Substitutions in a nanobody designed against a Pseudomonas LysR regulator

The target is a LysR family transcriptional regulator from Pseudomonas, possibly a single domain of it.

Target sequence: MDVRHGRPNWPSYEVRTVRNEAVAVLAAPGLLAQRPVSQAADLLDCELILSEATLLKWPEWFAQQGLALPEKPYTLSFDRSYMTLEAASLGLGFALESTLLARKYLDSGALVEVAPQAFSAPVAAHHLVFPKAHSSFPRVRRFLGWMESELGHDFVF

Starting nanobody, numbered sequentially along the chain: EVQLQASGGGLVQAGGSLRLSCAASGRTFSLYPMAWFRQAPGKEREFVTAINGSGGSTSYTDSVKGRFTISRDNAKNTVYLEMNSLKPEDTAVYYCATSNFRSGRVIPLEELYQYWGQGTQVTVSS

This is the structural model for those sequences.
Amino acid sequence: MDVRHGRPNWPSYEVRTVRNEAVAVLAAPGLLAQRPVSQAADLLDCELILSEATLLKWPEWFAQQGLALPEKPYTLSFDRSYMTLEAASLGLGFALESTLLARKYLDSGALVEVAPQAFSAPVAAHHLVFPKAHSSFPRVRRFLGWMESELGHDFVF
Amino acid sequence: EVQLQASGGGLVQAGGSLRLSCAASGRTFSLYPMAWFRQAPGKEREFVTAINGSGGSTSYTDSVKGRFTISRDNAKNTVYLEMNSLKPEDTAVYYCATSNFRSGRVIPLEELYQYWGQGTQVTVSS
Repeated sequence: MDVRHGRPNWPSYEVRTVRNEAVAVLAAPGLLAQRPVSQAADLLDCELILSEATLLKWPEWFAQQGLALPEKPYTLSFDRSYMTLEAASLGLGFALESTLLARKYLDSGALVEVAPQAFSAPVAAHHLVFPKAHSSFPRVRRFLGWMESELGHDFVF
Repeated sequence: EVQLQASGGGLVQAGGSLRLSCAASGRTFSLYPMAWFRQAPGKEREFVTAINGSGGSTSYTDSVKGRFTISRDNAKNTVYLEMNSLKPEDTAVYYCATSNFRSGRVIPLEELYQYWGQGTQVTVSS
């Protein structure tokens, strides 16, 4: 039994989502005050920070909003989410990142979620992985039940 | 469409009290912060107080701390401002406002508030 991160694509294994994450549009308050965003199209004219680590990237996010993001080089690109979040907190651009990873920035107010109802995109980020032959084992079922009771609504079967 | 209706203003003697209300409609009220701003004659509009969507974070400008209290009733989509120990310098038009962002802390930047009520006049006589 194993815990894995990423989109579920393990065909020989049973996969249970352990924790959902929401990917949100995040910005420093100072940047947002200068660049008001009321709809997704407003972001087409904004500095967008690319995070290579995130499960949902800007082109896919815009497609979900019914828009096409023109291909162009990003001014800022990072391969670690914490770097993307730090750059966004300095007002260098808009980030598309997990609200779980951004929690300290959201709690302090260094970043805010932009249009949380319209722009938030839930993703299944963490998965419990075990051989399909084990799914009926009493110990596996008891363990899954215990996890559900401990994790609550963040745990999806 | 988000709409805000402020009420409860009036004329009061110094040391008196007033309660302002702001009713919101047009979206899920509990997700978003609500704020009060005020504008005295001949002055720029200034931040007074705000409360986040859950009610877990509040902020007050220094001149009203201890005298004003913001609260919200998410079942009624209404935010309140209890104003006690009023002073002549509290005389202003009071505006309620809200934004389309969410954070764990109130952010007292006027530019982040996209939706505004019409305001209610508060006059404190000496």

All structures and binding effects here are computed predictions, not experimental findings.

Mutant 1. Problem: The template, meaning the best design so far, begins as the starting nanobody. What happens on changing its CDR3 glutamate 111 to aspartate? Solution: Predicted binding is about the same, and the template stays. Both acidic residues rest against Ala33 in a target helix, so this contact appears to tolerate a shorter side chain.

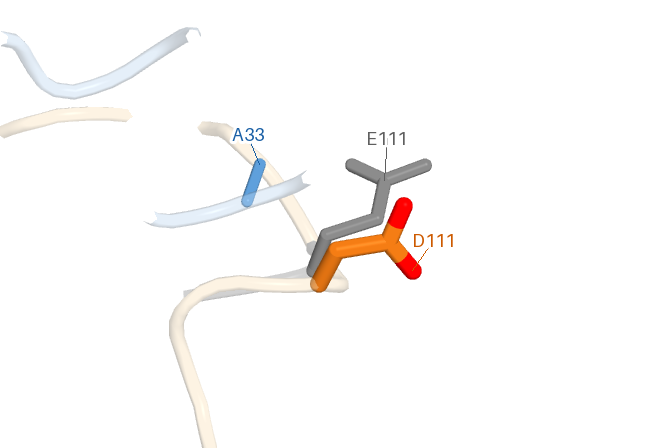
Glutamate 111 to aspartate beside target Ala33, with the old side chain gray, the new one orange and target residues blue. Here and below, any dashes link polar atoms that lie close in one sampled model; the text goes by what most predictions agree on, which may be fewer bonds.

Mutant 2. Problem: What follows from changing CDR3 glycine 104 to alanine? Solution: The mutant is a far poorer predicted binder and is dropped. Gly104 forms a backbone-to-backbone hydrogen bond with target Leu106, whereas the mutant cannot be placed on the target with confidence. Alanine has the same backbone bonding groups, so that contact alone does not explain the loss.

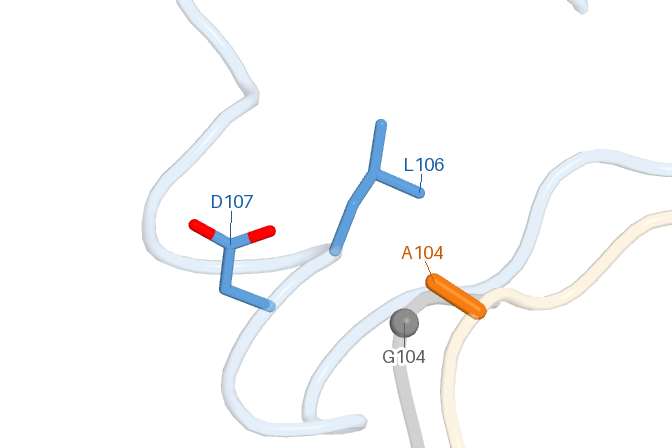
Glycine 104 to alanine, overlaid on the template's pose, near target Leu106 and Asp107.

Mutant 3. Problem: How does glycine 104 to serine fare? Solution: This too is a far poorer predicted binder, and Gly104 remains. No reliable pose replaces the one bonded to target Leu106. With two small side chains faring alike, the loop may depend on glycine's flexibility in this particular template.

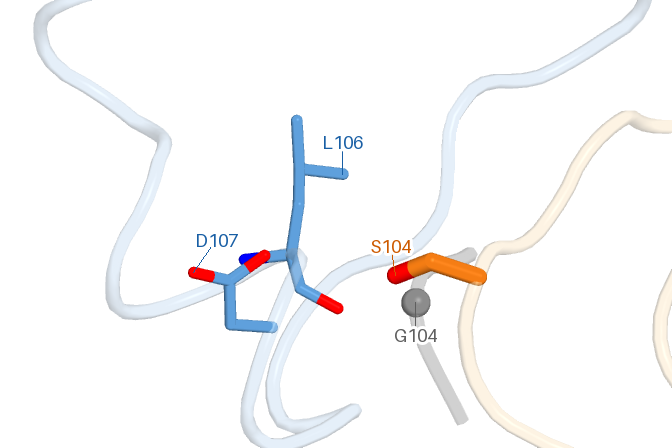
Glycine 104 to serine, superimposed on the template's pose, with target Leu106 and Asp107.

Mutant 4. Problem: What is the effect of CDR3 asparagine 100 to glycine? Solution: A far poorer predicted binder results, so the template holds. Asn100 lies against target Ala115 and hydrogen-bonds to it through both backbones, while the mutant's placement is uncertain. Removing the side chain probably sacrifices packing and loosens the loop.

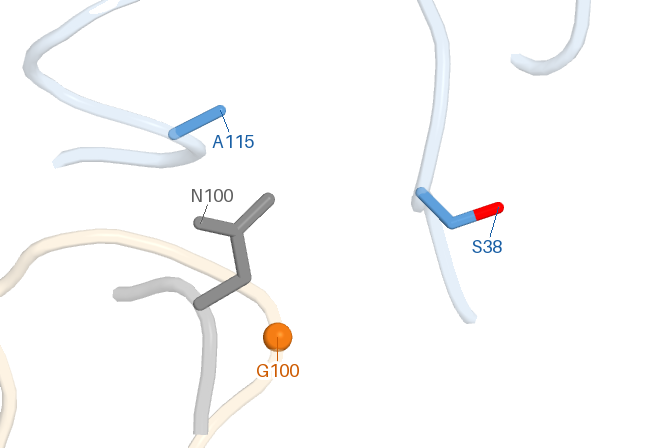
Asparagine 100 to glycine, laid over the template's pose, near target Ser38 and Ala115.

Mutant 5. Problem: What comes of combining threonine 28 to aspartate in CDR1 with phenylalanine 101 to glycine, arginine 102 to glutamine and leucine 112 to phenylalanine in CDR3? Solution: The combination is a far poorer predicted binder and is discarded. In the template, Thr28 hydrogen-bonds to target Gln117, Phe101 contacts target Val112, and Leu112 covers target Pro29, Leu32 and Ala33. Arg102 touches target Pro116 and holds target Glu113 by a salt bridge and a backbone hydrogen bond. The mutant has no dependable pose. Losing a charge pair and an aromatic ring could be costly, but no one substitution can be blamed.

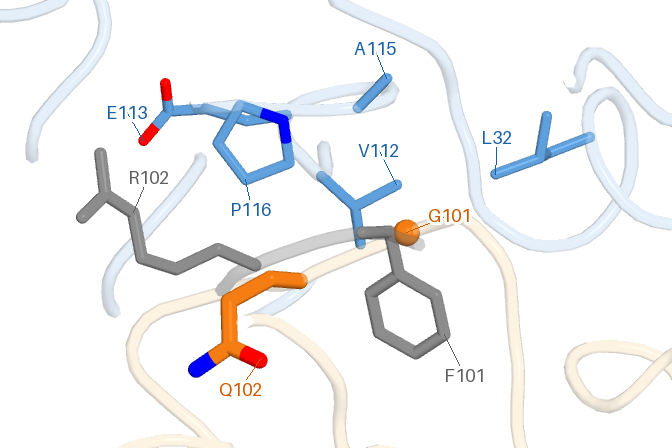
Arginine 102 to glutamine and phenylalanine 101 to glycine, with target Leu32, Val112, Glu113 and Pro116.

Mutant 6. Problem: What does CDR3 arginine 105 to asparagine do? Solution: It gives a far poorer predicted binder, leaving the template in place. Arg105 leans on Ser108 in a target helix, and with the shorter, neutral asparagine no convincing complex emerges. That modest contact does not account for so large a loss.

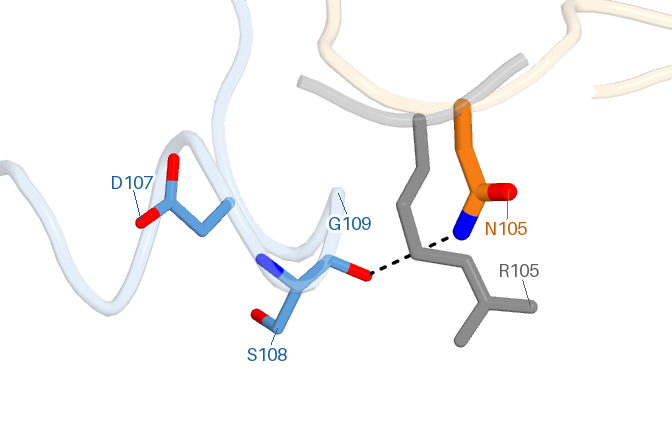
Arginine 105 to asparagine beside target Asp107, Ser108 and Gly109.

Mutant 7. Problem: And arginine 105 to leucine? Solution: Again the mutant is a far poorer predicted binder and is set aside. Leucine offers a nonpolar surface in place of arginine's contact with target Ser108, but the binding mode becomes uncertain. Polar and nonpolar replacements both suffer, perhaps through an effect on the loop's shape.

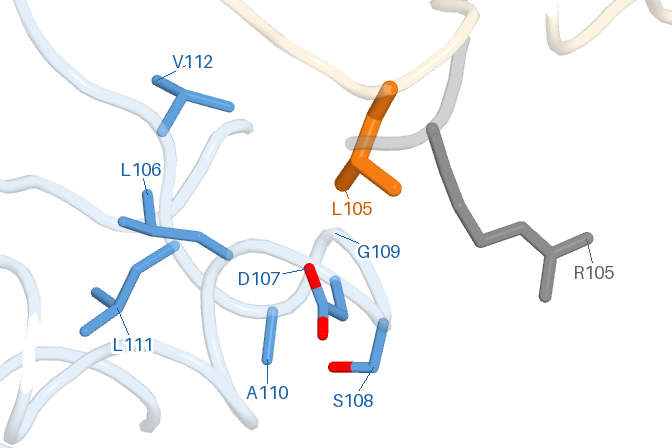
Arginine 105 to leucine, overlaid on the template's pose, along target Leu106 through Val112.

Mutant 8. Problem: How does asparagine 100 to aspartate compare with the template? Solution: It is a poorer predicted binder, so Asn100 stays. The template's contacts with target Ala115 give way to an unreliable pose. Aspartate keeps asparagine's shape but gains a charge and loses a hydrogen-bond donor, suggesting that the neutral amide matters.

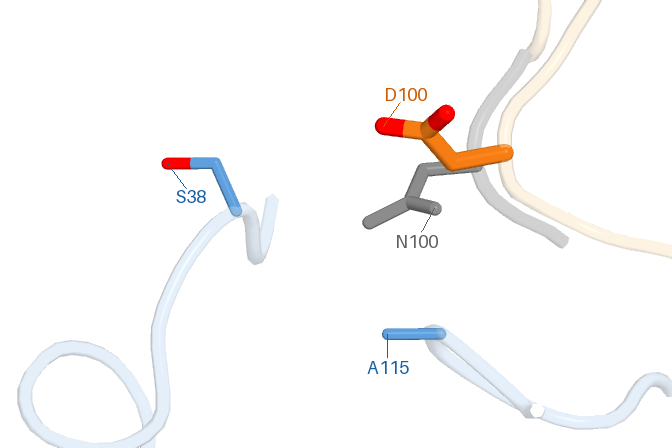
Asparagine 100 to aspartate near target Ser38 and Ala115.

Mutant 9. Problem: What happens with threonine 28 to histidine and tyrosine 32 to phenylalanine in CDR1, plus glycine 104 to alanine and glutamine 114 to leucine in CDR3? Solution: This far better predicted binder becomes the template, carrying all four substitutions forward. His28 and Phe32 lie against target Gln117 where their predecessors made hydrogen bonds, and Phe32 keeps the contact with target Pro116. Ala104 trades the backbone bond to target Leu106 for contact with target Asp107, and binder Ser103 also loses its bond to Leu106. Leu114 only grazes the target, giving up glutamine's hydrogen bond to the target Val37 backbone. Binder Asn100 now bonds there instead, while losing its packing on target Ala115. The gain cannot be assigned to one substitution, and Ala104, harmful alone, evidently depends on context.

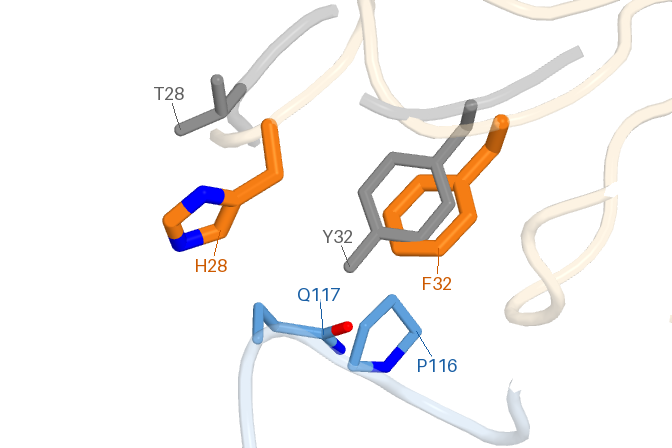
Tyrosine 32 to phenylalanine and threonine 28 to histidine, with target Pro116 and Gln117.

Mutant 10. Problem: In this template, what is the effect of arginine 105 to proline? Solution: The mutant is a comparable predicted binder and is not adopted. Arg105 now only brushes target Asp107, Ser108 and Gly109, while proline sits against the last two. In CDR1, His28 gains a hydrogen bond to target Gln117 and Phe32 loses contact with it. The positive charge seems dispensable here, perhaps because proline's ring supports the loop's shape.

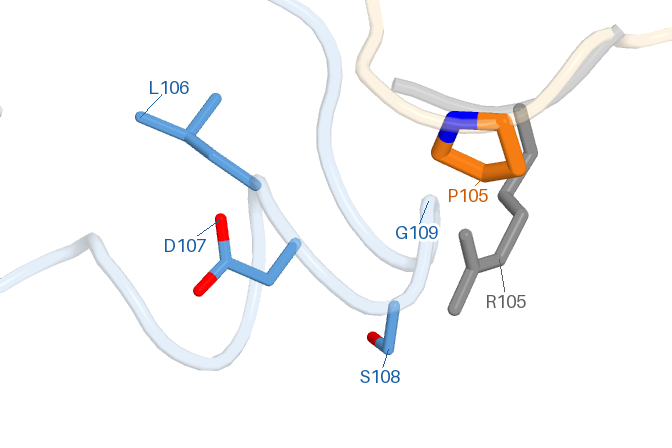
Arginine 105 to proline beside target Leu106 through Gly109.

Mutant 11. Problem: What follows from returning CDR1 phenylalanine 32 to tyrosine? Solution: The reversal yields a poorer predicted binder, and Phe32 is kept. Phenylalanine contacts target Pro116 and Gln117, but tyrosine contacts only Pro116 and does not recover its earlier hydrogen bond. The hydroxyl may hinder the ring's fit, which suggests that Phe32 contributes to mutant 9's gain.

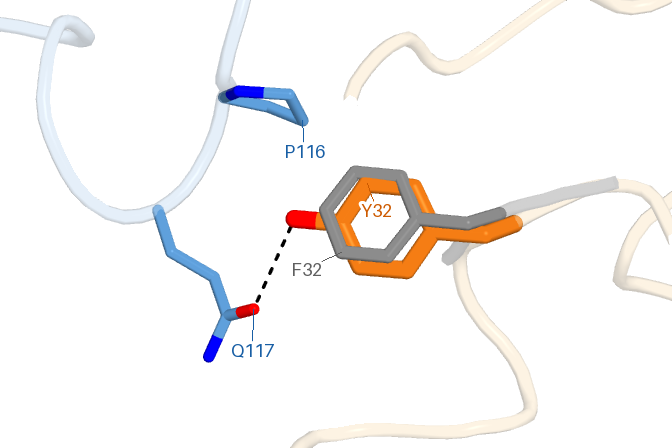
Phenylalanine 32 to tyrosine next to target Pro116 and Gln117.

Mutant 12. Problem: What does CDR3 serine 103 to methionine do? Solution: It makes a far better predicted binder, which takes over as the template. Both residues contact Val112 on a target strand, and binder Phe101 now also reaches target Val114. Long, nonpolar methionine plausibly suits a valine surface better than serine does and may help seat the neighboring loop residues.

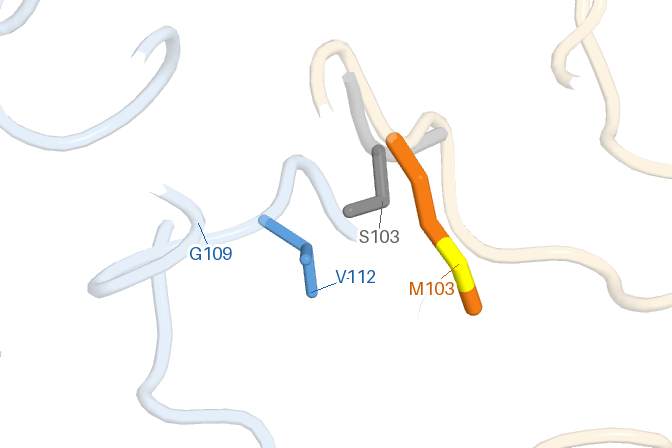
Serine 103 to methionine near target Gly109 and Val112.

Mutant 13. Problem: How does CDR3 respond to asparagine 100 to leucine, phenylalanine 101 to asparagine, leucine 112 to isoleucine and tyrosine 115 to phenylalanine together? Solution: The outcome is a far poorer predicted binder, and none is retained. In the template, Asn100 bonds to the backbones of target Val37 and Ala115, and Phe101 covers target Leu32, Val112 and Val114. Leu112 meets target Pro29, Leu32 and Ala33, while Tyr115 just skims target Ser38. The mutant cannot be positioned reliably. Swapping polar and nonpolar character at 100 and 101 is a plausible cause, though it is not tested separately.

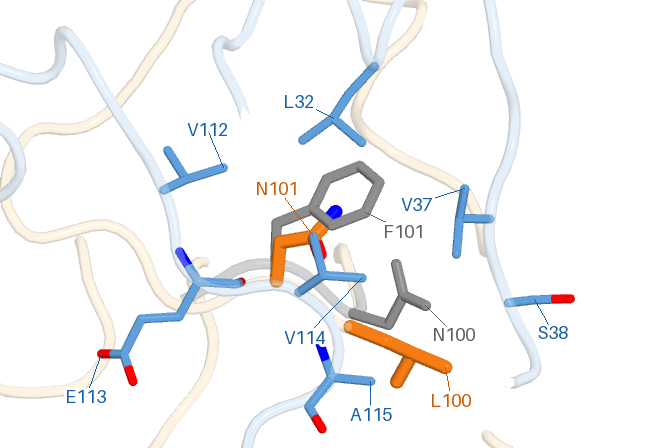
Phenylalanine 101 to asparagine and asparagine 100 to leucine, overlaid on the template's pose, with target Leu32, Val37, Val112, Val114 and Ala115.

Mutant 14. Problem: What results from leucine 31 to tryptophan and phenylalanine 32 to leucine in CDR1, with phenylalanine 101 to tryptophan and alanine 104 to isoleucine in CDR3? Solution: The mutant is a far poorer predicted binder, so the template stands. Trp31 contacts target Pro116 instead of Gln117, and binder Leu32 leaves both, scarcely reaching target Ala115. Ile104 presses on target Leu106 and Asp107, which Ala104 by now only grazes. Trp101 extends phenylalanine's contacts to target Val25, Ala27, Val37, Phe94 and Glu113. It also bonds to the target Val37 backbone, while binder Asn100 switches to that of target Ser38. Broader contact need not mean a better fit, although the cause cannot be isolated.

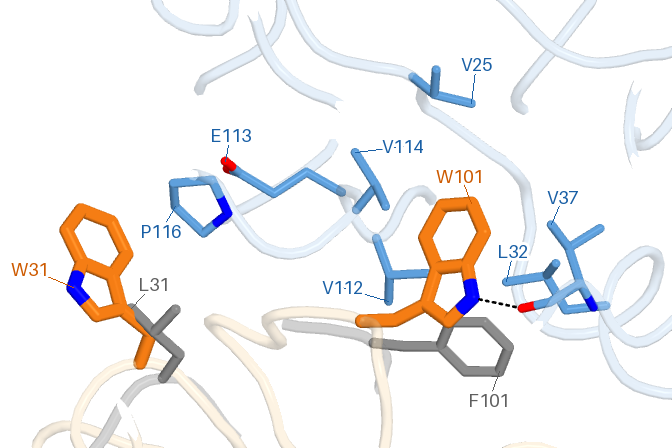
Phenylalanine 101 to tryptophan and leucine 31 to tryptophan, with target Val25, Leu32, Val37, Val112, Val114 and Pro116.

Mutant 15. Problem: What about phenylalanine 101 to leucine alone? Solution: This is a better predicted binder and becomes the template. Leucine touches the same target residues as phenylalanine: Leu32, Val112 and Val114. The contacts therefore do not explain the gain, but a smaller, branched side chain may fit this aliphatic patch more comfortably.

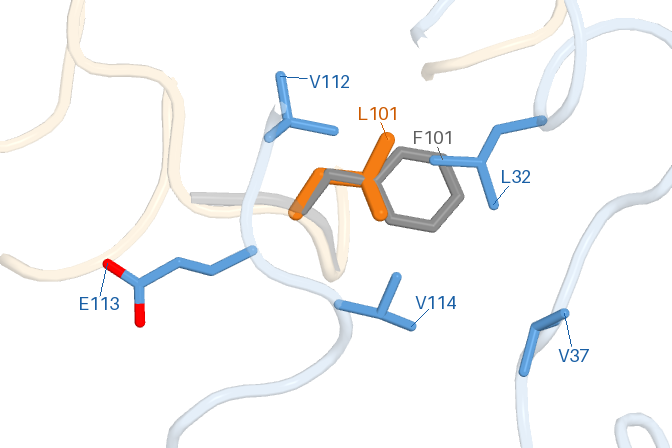
Phenylalanine 101 to leucine among target Leu32, Val37, Val112, Glu113 and Val114.

Mutant 16. Problem: How does arginine 105 to histidine fare? Solution: The substitution produces a poorer predicted binder, and Arg105 stays. Histidine preserves arginine's contact with target Ser108 and adds a hydrogen bond to the target Asp107 backbone. The contacts leave the decline unexplained.

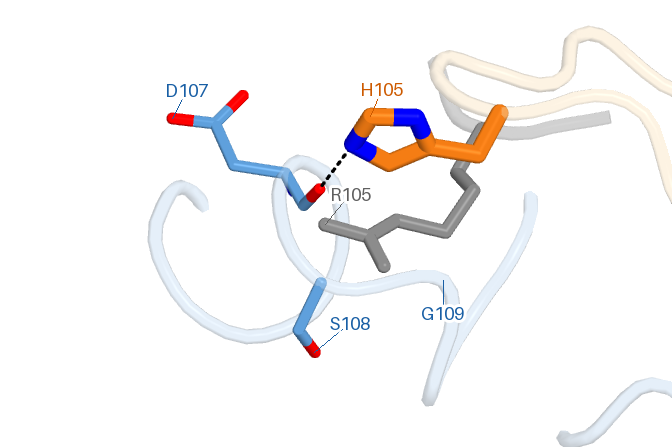
Arginine 105 to histidine beside target Asp107, Ser108 and Gly109.

The best design overall is mutant 15, a far better predicted binder than the starting nanobody, with a confidently modelled interface. It carries His28, Phe32, Leu101, Met103, Ala104 and Leu114.

Final sequence: EVQLQASGGGLVQAGGSLRLSCAASGRHFSLFPMAWFRQAPGKEREFVTAINGSGGSTSYTDSVKGRFTISRDNAKNTVYLEMNSLKPEDTAVYYCATSNLRMARVIPLEELYLYWGQGTQVTVSS

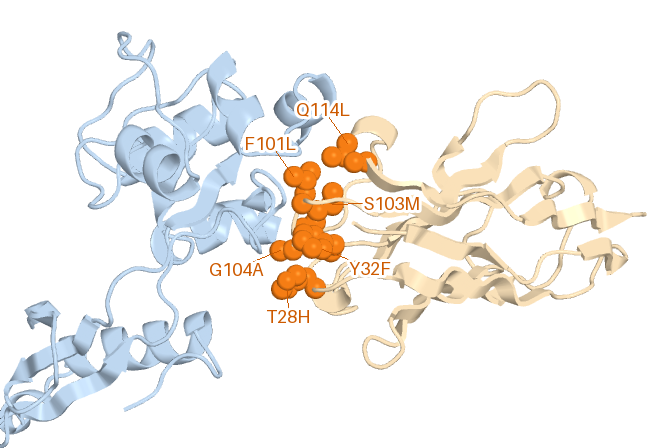
The whole final complex, with the target pale blue, the binder pale orange and side chains that differ from the start as orange spheres.

The predictions favor a CDR3 that combines backbone hydrogen bonds with nonpolar packing. Binder 100 suits a neutral amide, with Asn100 bonding to the backbones of target Val37 and Ala115. Binder 101 favors a medium-sized aliphatic side chain against target Leu32, Val112 and Val114, and 103 favors methionine over serine. Arg102 supplies a salt bridge and backbone bond to target Glu113, while Ile107 and Leu112 cover the target helix around Pro29, though none of these three is tested alone. Binder 111 accepts either acidic residue. In CDR1, Phe32 is preferred to tyrosine against target Pro116 and Gln117, with His28 and Leu31 also resting on Gln117.

The predictions argue against glycine or aspartate at binder 100, and against asparagine, leucine or histidine at 105, where only proline matches arginine. They also discourage adding a side chain at 104 alone in the starting loop, since alanine is tolerated only alongside other substitutions.